The starting design was a 73-residue minibinder that lay with two helices against a largely helical surface of its target, a restriction endonuclease (or possibly one domain of it) from an unclassified Bacillus.

Target sequence: MKVYKEKQHFYKMDHRSFEYYAAAFLQLTRGLKTHVTKQGRDGGKDIVAYDGKEPIYVEVKHWKGNVGRPAIQKLEGAMSADRVKRGYFITSSGFTKDALEYANKTNITLIDGNELIRHMHL

Starting binder sequence: SEAFRLAKMLALRLIPLMVSIPQAERKKPSKKLEDFQKEAEKLFSETMDNMSNLEVLEKIEAKMIKLKSEFEQ

In silico complex, binder last:
């Protein structure tokens, strides 16, 4: 299987394209209704997701390096502030061990580049 | 399912049409390019809304092919 070679295509992908890819992934594999938000000058980058009427927070990190615990904590804080019960953190790369361990104590599901490739393979 | 397979293909093929700007046209996009991208985004949205409807997806595929052909002329 050539999963790791296809991951290089994510790194070359434009950030906006990766956001649409992540939204499609969630809709196709998790049954969520997703919309990519319009980006403003502040760098709008979130996917709006719903499971029925339940809002789901989604964060996308298009980056070669592993995502660390602080990024997970930031998403969790936003969920708590807005009383959103579930979240997804999606990256083109991977997560550190600390990020994985922290997320296991939360309602945030982590999706790495390997998982993205396996389910979007044609 | 055949419908889901087609929907995945359409979504993946439409994404670059919605957002790509050729390196040579870094200035403000032309109206033709903007209309092309807006139509591609509409087709993407319709694909995501109809992922289990093969008949609708086949019509979306035909529209995508026509859209690409018209832009490339």
């Amino acid at each position: 299987m050539k999963v790791y070679k296809e991951k290089q295509h994510f790194y070359k992908m434009d950030h906006r394209s990766f956001e649409y890819y992540a939204a499609a992934f969630l809709q196709l594999t998790r049954g969520l209704k997703t919309h990519v938000t319009k980006q403003g000058r502040d760098g709008g980058k979130d996917i709006v997701a719903y499971d029925g009427k339940e809002p789901i927070y989604v964060e996308v990190k298009h980056w070669k390096g592993n995502v660390g615990r602080p990024a997970i904590q930031k998403l969790e804080g936003a969920m708590s502030a807005d009383r959103v019960k579930r979240g997804y953190f999606i990256t083109s790369s991977g997560f550190t061990k600390d990020a994985l361990e922290y997320a296991n104590k939360t309602n945030i599901t982590l999706i790495d580049g390997n998982e993205l490739i396996r389910h979007m393979h044609l | 399912s055949e419908a889901f397979r087609l929907a995945k293909m359409l979504a993946l093929r439409l994404i670059p049409l919605m957002v790509s700007i050729p390196q040579a046209e870094r200035k403000k996009p032309s109206k033709k390019l903007e209309d092309f991208q807006k139509e591609a985004e509409k087709l993407f949205s319709e694909t995501m809304d109809n992922m289990s409807n093969l008949e609708v997806l086949e019509k979306i595929e035909a529209k995508m092919i026509k859209l690409k052909s018209e832009f490339e002329q």

All structures and binding effects described here came from computation, not experiment.

Along the binder's first helix, Lys8, Met9 and Leu12 gathered around the target's C-terminal Leu122, while Ile15, Met18 and Val19 met the target helix bearing Tyr20. From the binder's second helix, Glu41 and Phe44 reached the same tyrosine. Binder Met48 and, in the following loop, Met51 rested near target Gln27. Each mutant was made from the best design so far, called the baseline, and compared with it.

The first mutant combined Lys8 to Pro, Ala11 to Pro and Leu12 to Ile. Lys8 had touched target Leu28 and Leu122 and hydrogen-bonded to the His119 backbone, Ala11 had grazed target Ala24, and Leu12 had lain against target Tyr21, Met120 and Leu122. Against the target, this mutant was predicted to perform worse than the baseline. No reliable pose emerged. Two prolines probably disrupted the first helix, although the swaps were not tested separately.

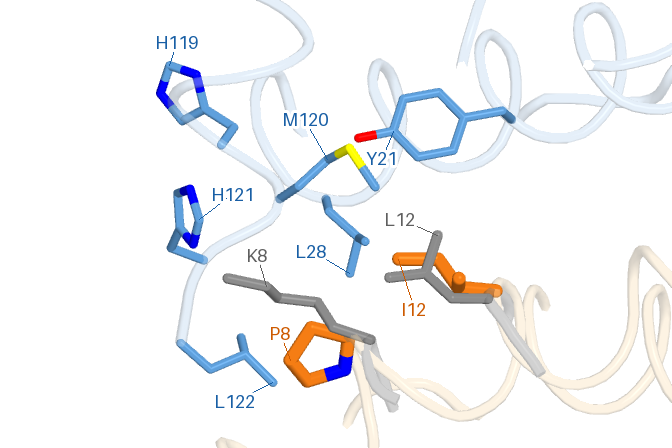
Lys8 to Pro and Leu12 to Ile, with old side chains in gray, new ones in orange, and target residues including Tyr21, Leu28 and Leu122 in blue. These views use one predicted model apiece and draw its polar contacts as dashes; a bond that most other predictions lack is treated as absent in the text.

Ile15 to Arg changed a first-helix residue that had nestled among target Ser17, Tyr20 and Tyr21. In sum, the prediction was a large setback. The binder could not be placed with confidence, plausibly because a long, charged side chain suited this aromatic patch poorly.

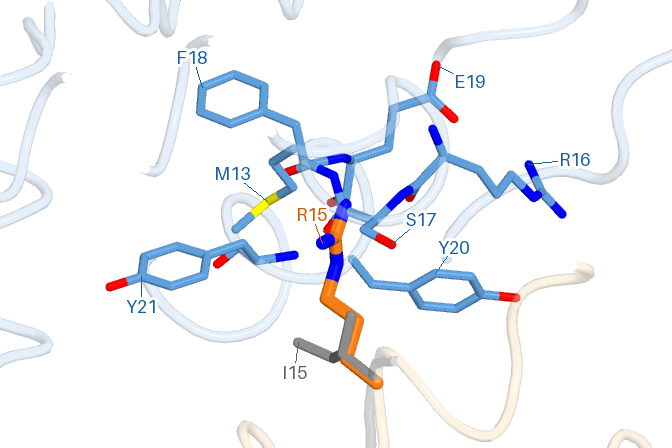
Ile15 to Arg, overlaid on the earlier pose, near target Ser17, Tyr20 and Tyr21.

Phe44 to Leu replaced the second-helix ring that had leaned on target Tyr20. Computed affinity decreased relative to the baseline. The model left the new contacts uncertain, but leucine may have lacked the broad, flat face needed to cover the tyrosine.

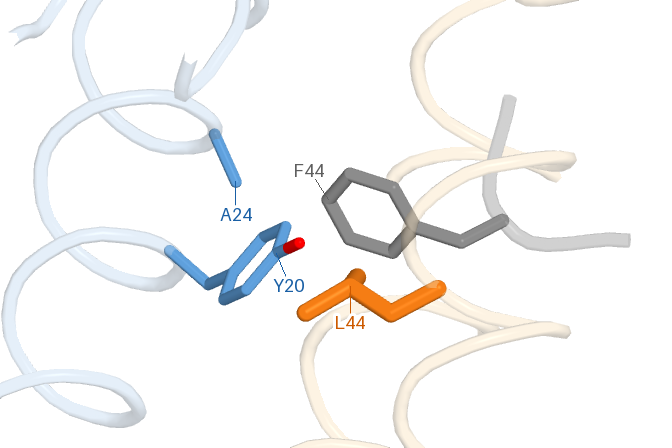
Phe44 to Leu beside target Tyr20 and Ala24.

Val19 to Ala shortened a first-helix side chain that had touched target Arg16, Ser17 and Tyr20. The swap left the binder's modelled hold about as it was, and it was not kept. Alanine still reached Arg16 and Ser17 but lost Tyr20, against which binder Glu41 now packed. Valine's extra methyl groups apparently added little overall.

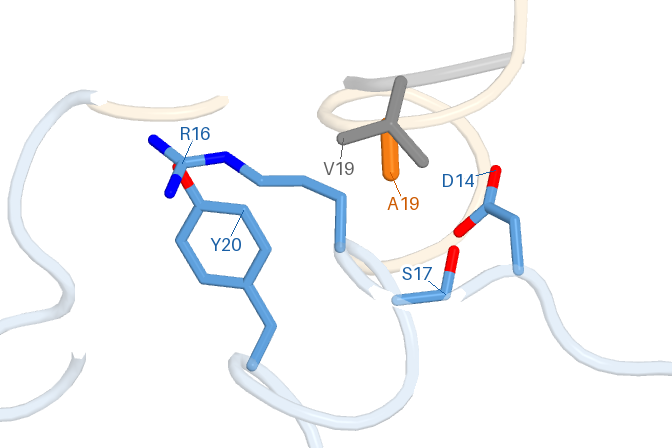
Val19 to Ala with target Arg16, Ser17 and Tyr20.

Phe44 to Tyr added a hydroxyl to the ring resting on target Tyr20. This mutant performed better than the baseline in the prediction and took its place. Tyr44 still lay against Tyr20, so the contacts did not explain the gain. Together with the leucine result, it suggested a preference for an aromatic ring here.

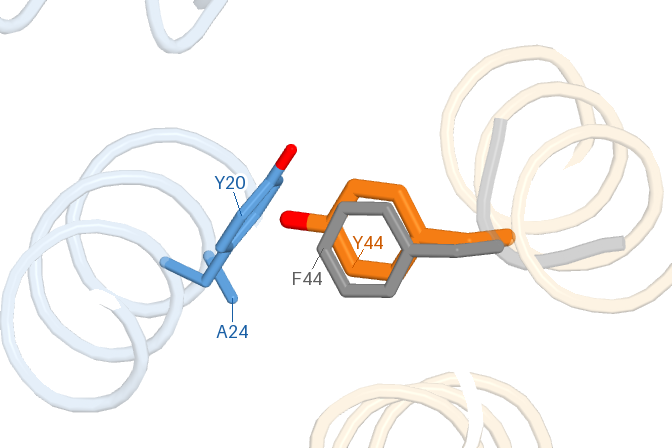
Phe44 to Tyr beside target Tyr20 and Ala24.

Ile15 to Tyr put a ring where isoleucine had met target Ser17, Tyr20 and Tyr21. The computed result amounted to a major setback. There was no trustworthy pose to inspect. Even among aromatic neighbours, tyrosine was probably too large or differently shaped for the space.

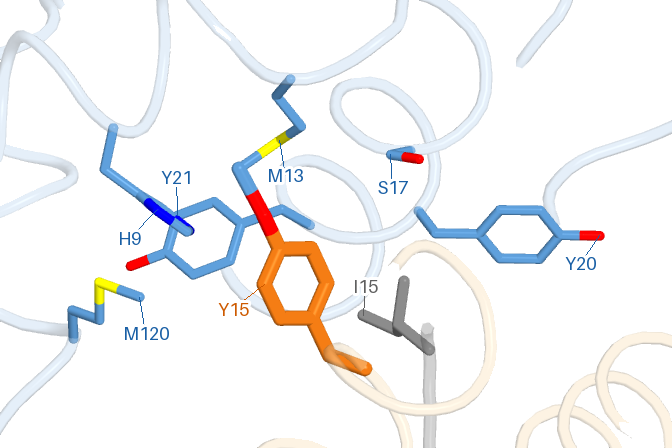
Ile15 to Tyr among target Met13, Ser17, Tyr20 and Tyr21.

Glu41 to Val altered a second-helix residue that, in this baseline, only brushed target Tyr20 and Lys38. Predicted affinity fell. Valine made no lasting contact with the target, although binder Tyr44 gained one with target Ala24. Glutamate's reach or charge may have mattered, or the beta-branched valine may have suited the helix less well.

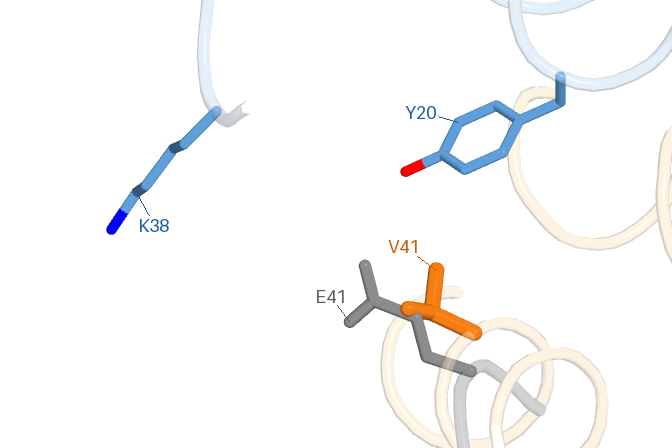
Glu41 to Val with target Tyr20 and Lys38.

Leu12 to Arg, Glu41 to Leu and Met48 to Ile came together. Leu12 had contacted target Tyr4, Tyr21 and Met120, with its backbone hydrogen-bonded to Tyr21, and Glu41 had skimmed target Tyr20 and Lys38. Met48 had covered target Ala24 and Gln27, with its backbone bonded to the latter. The swaps left the expected hold far looser, and no dependable pose was found. A charge in Leu12's hydrophobic surroundings was one possible cause, but none was isolated.

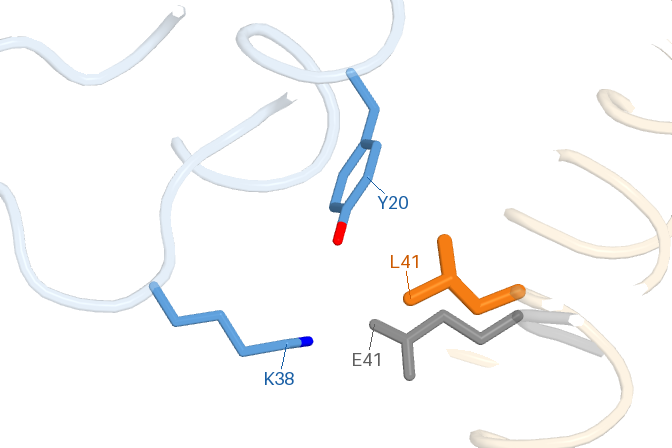
Glu41 to Leu, overlaid on the earlier pose, near target Tyr20 and Lys38.

Ala11 to Glu enlarged a first-helix residue that had scarcely reached target Ala24. Against the target, the mutant was computed to do far worse than the baseline. Its placement was unresolved. A light contact need not mean spare room, and glutamate probably brought both crowding and charge into a narrow gap.

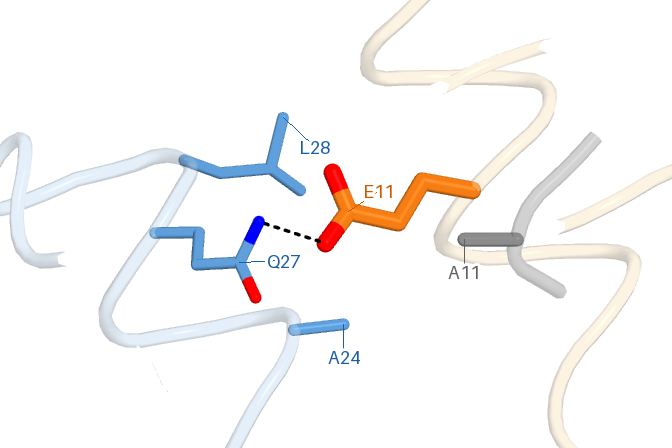
Ala11 to Glu facing target Ala24, Gln27 and Leu28.

The next mutant joined Lys8 to Gln, Ala11 to Val and Ile15 to Asn. In this baseline, Lys8 had lain along target Leu28 and Met120 and hydrogen-bonded to the backbones of His119 and His121. Ala11 had bordered target Ala24, and Ile15 had sat against target Ser17, Tyr20 and Tyr21. Taken together, the swaps were a large predicted setback. No convincing complex resulted. Polar asparagine at position 15 may have contributed, though its share could not be separated.

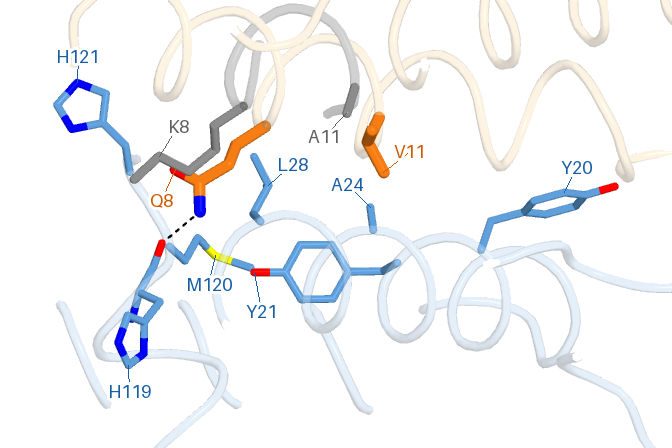
Lys8 to Gln and Ala11 to Val near target Ala24, Leu28, His119 and His121.

Ile15 to Val removed a single carbon from the side chain facing target Ser17, Tyr20 and Tyr21. Modelled affinity dropped below the baseline. The pose was again uncertain. The penalty was smaller than with arginine or tyrosine, suggesting that valine had suitable chemistry but did not quite fill the site.

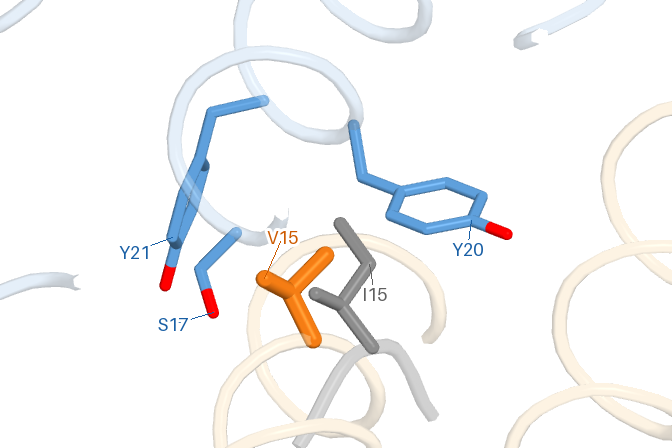
Ile15 to Val with target Ser17, Tyr20 and Tyr21.

Pro22 to Ala changed a residue late in the first helix that had made no consistent target contact. The swap left the predicted hold far tighter and joined Tyr44 in the baseline. Ala22 now touched target Asp14. Binder Pro16 reached target Tyr4, binder Val19 reached target Met13, and binder Glu41 formed a salt bridge with target Arg16. In exchange, binder Lys8, Leu12 and Ile15 lost their respective links to target His119, Tyr21 and Ser17. Proline cannot donate a backbone hydrogen bond, so removing it probably let the helix relax and settle differently on the target.

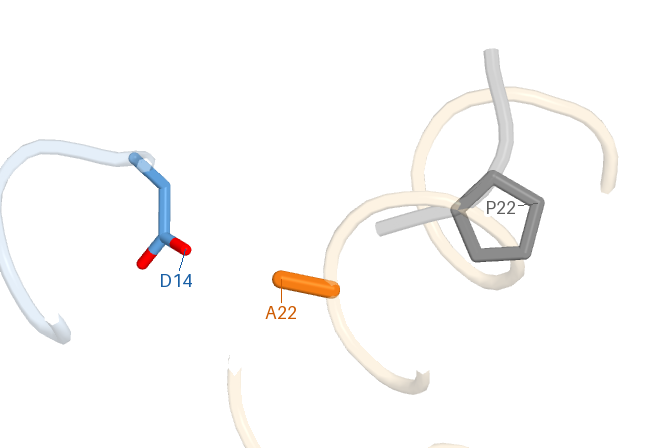
Pro22 to Ala beside target Asp14, with the old binder overlaid on the new pose.

Leu17 to Asp placed a charge at another first-helix position with no regular partner on the target. The mutant was predicted to perform worse than the baseline. Aspartate found no partner either, yet the pose shifted. Binder Leu12 traded target Met120 and Leu122 for Tyr21 and Ala24, binder Ile15 lost target Tyr21, and binder Lys8 regained its bond to target His119. The effect was probably indirect, since aspartate supports a helix less well than leucine.

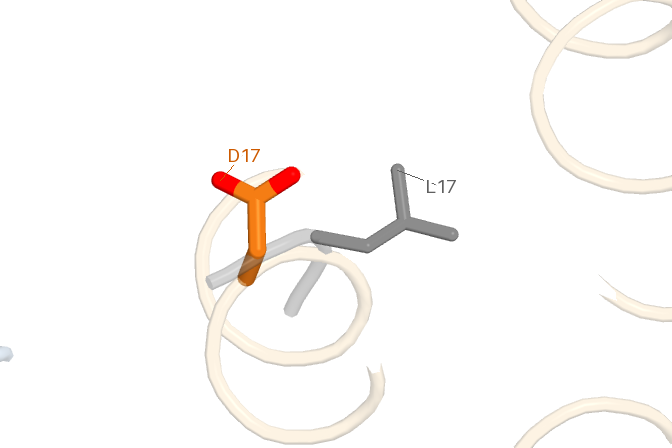
Leu17 to Asp, with no target residue near enough to be drawn.

Lys8 to Val, Ile15 to Gly and Tyr44 to Lys spanned both helices. Lys8 had touched target Leu28 and Leu122, and Ile15 target Tyr20 and Tyr21. Tyr44 by then both rested on target Tyr20 and Ala24 and hydrogen-bonded to their backbones. The computed verdict was a severe setback. No credible pose remained, perhaps because both helices gave up packing around Tyr20 at once.

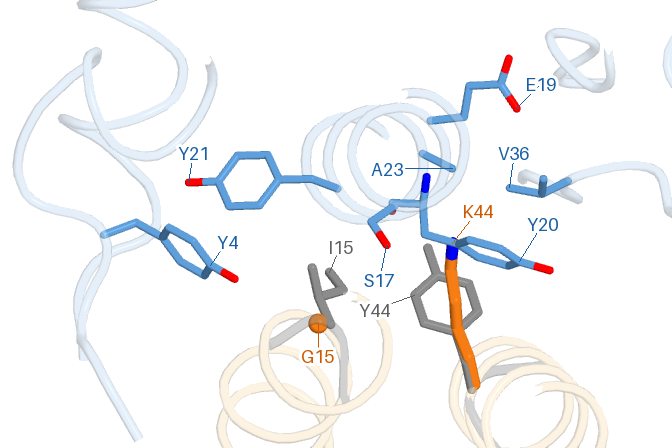
Tyr44 to Lys and Ile15 to Gly, overlaid on the earlier pose, around target Tyr20 and Tyr21.

Met48 to Lys replaced the second-helix residue that had lain across target Ala24 and Gln27, with a hydrogen bond from its backbone to Gln27. Expected affinity decreased sharply. The binder's position could not be established. Lysine resembles methionine in length and flexibility, so its charged tip was the likely difficulty.

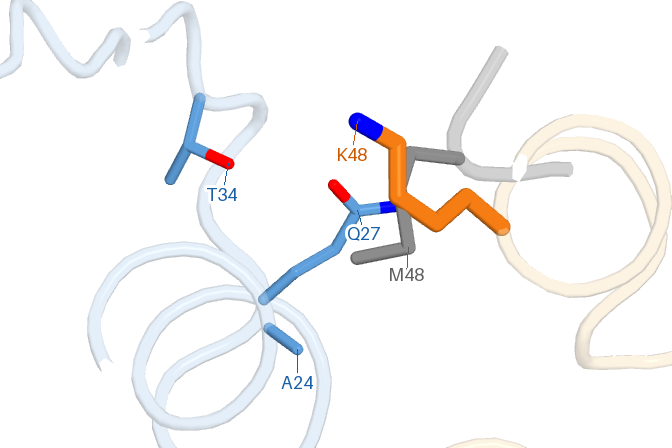
Met48 to Lys near target Ala24, Gln27 and Thr34.

Met9 to Phe, Ala22 to Val and Met48 to Leu were tried as a set. Met9 had just reached target Leu122, Ala22 had met target Asp14, and Met48 had covered target Ala24 and Gln27. They left the modelled hold much looser. Phe9 and Leu48 kept their predecessors' contacts, but Val22 lost Asp14 and the pose moved. Binder Ile15 and Met18 came off target Tyr20 and binder Pro16 off target Tyr4, while binder Leu12 gained target Leu28. That rearrangement probably underlay the loss, though no single swap could be blamed.

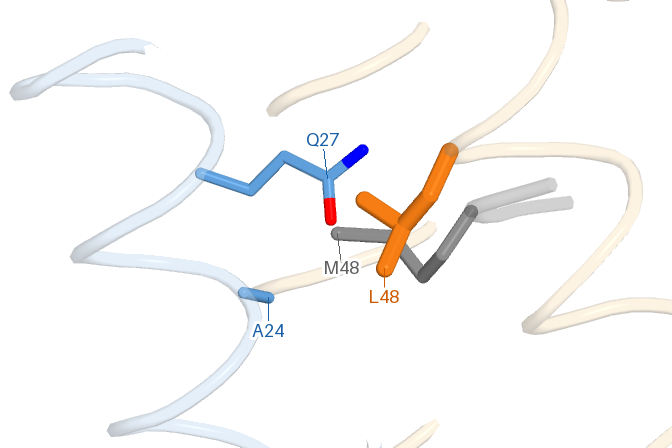
Met48 to Leu against target Ala24 and Gln27.

Another mutant combined Val19 to Ala, Gln37 to Lys and Ser45 to Thr. Val19 had touched target Met13, while the other two, on the second helix, had lacked stable target contacts. Against the target, it was predicted to outperform the baseline, and all three swaps were kept. The Ala19 backbone hydrogen-bonded to target Ser17, Lys37 and Thr45 remained without partners, and binder Glu41 lost a hydrogen bond to target Tyr20. Alanine may have allowed a closer approach, but it had been neutral alone in the starting design, so the credit belonged to the set.

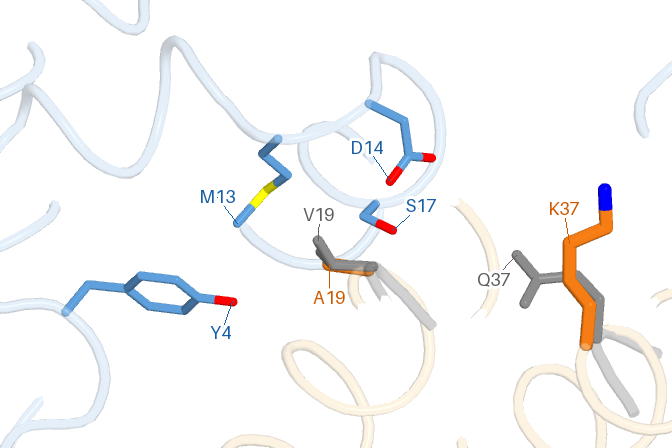
Val19 to Ala and Gln37 to Lys with target Tyr4, Met13, Asp14 and Ser17.

Asp49 to Gln removed the charge from a second-helix residue that had formed a salt bridge with target Lys33. Overall, the change was computed to be neutral, and aspartate stayed. Glutamine kept no steady contact, so the bridge was apparently worth little, as is common for ion pairs exposed to water.

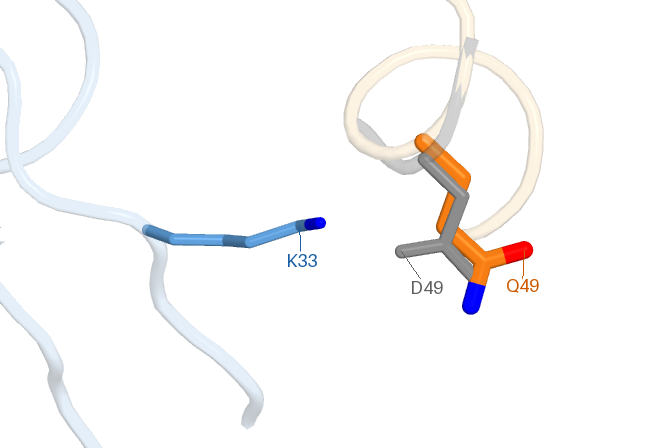
Asp49 to Gln near target Lys33.

The best design thus carried Val19 to Ala, Pro22 to Ala, Gln37 to Lys, Phe44 to Tyr and Ser45 to Thr. It was predicted to bind far better than the start, with a confidently modelled interface.

Final binder sequence: SEAFRLAKMLALRLIPLMASIAQAERKKPSKKLEDFKKEAEKLYTETMDNMSNLEVLEKIEAKMIKLKSEFEQ

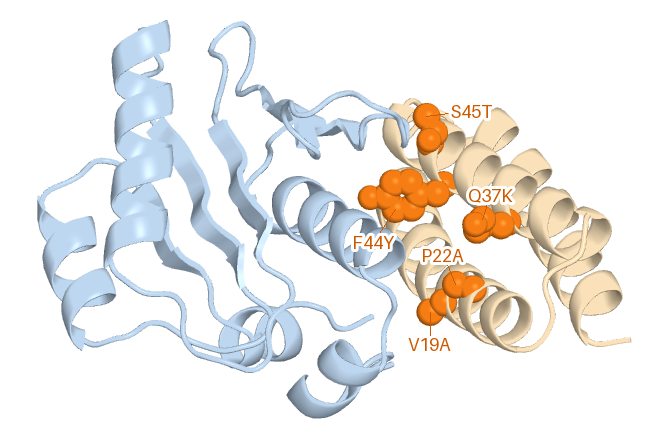
The whole final complex, with the target in pale blue, the binder in pale orange and the side chains that differ from the start as orange spheres.

For this target, the predictions favored closely fitted, uncharged packing along its helix from Tyr20 to Gln27. On the binder, that meant isoleucine at 15, an aromatic ring at 44 (tyrosine over phenylalanine), methionine at 48 and a small residue at 11. At one end, binder Lys8 and Leu12 covered the target's C-terminus, though neither was tested alone. At the other, the predictions preferred alanine to proline at 22, beside target Asp14, and accepted alanine at 19. They also preferred glutamate to valine at 41, which finally paired with target Arg16, whereas the salt bridge from binder Asp49 appeared dispensable.

The predictions argued against putting a charge at binder positions 11, 15 or 48, changing the size of Ile15, or removing the ring at 44. They also disfavored swaps likely to unsettle the first helix, even at a position such as 17 that had no steady contact with the target.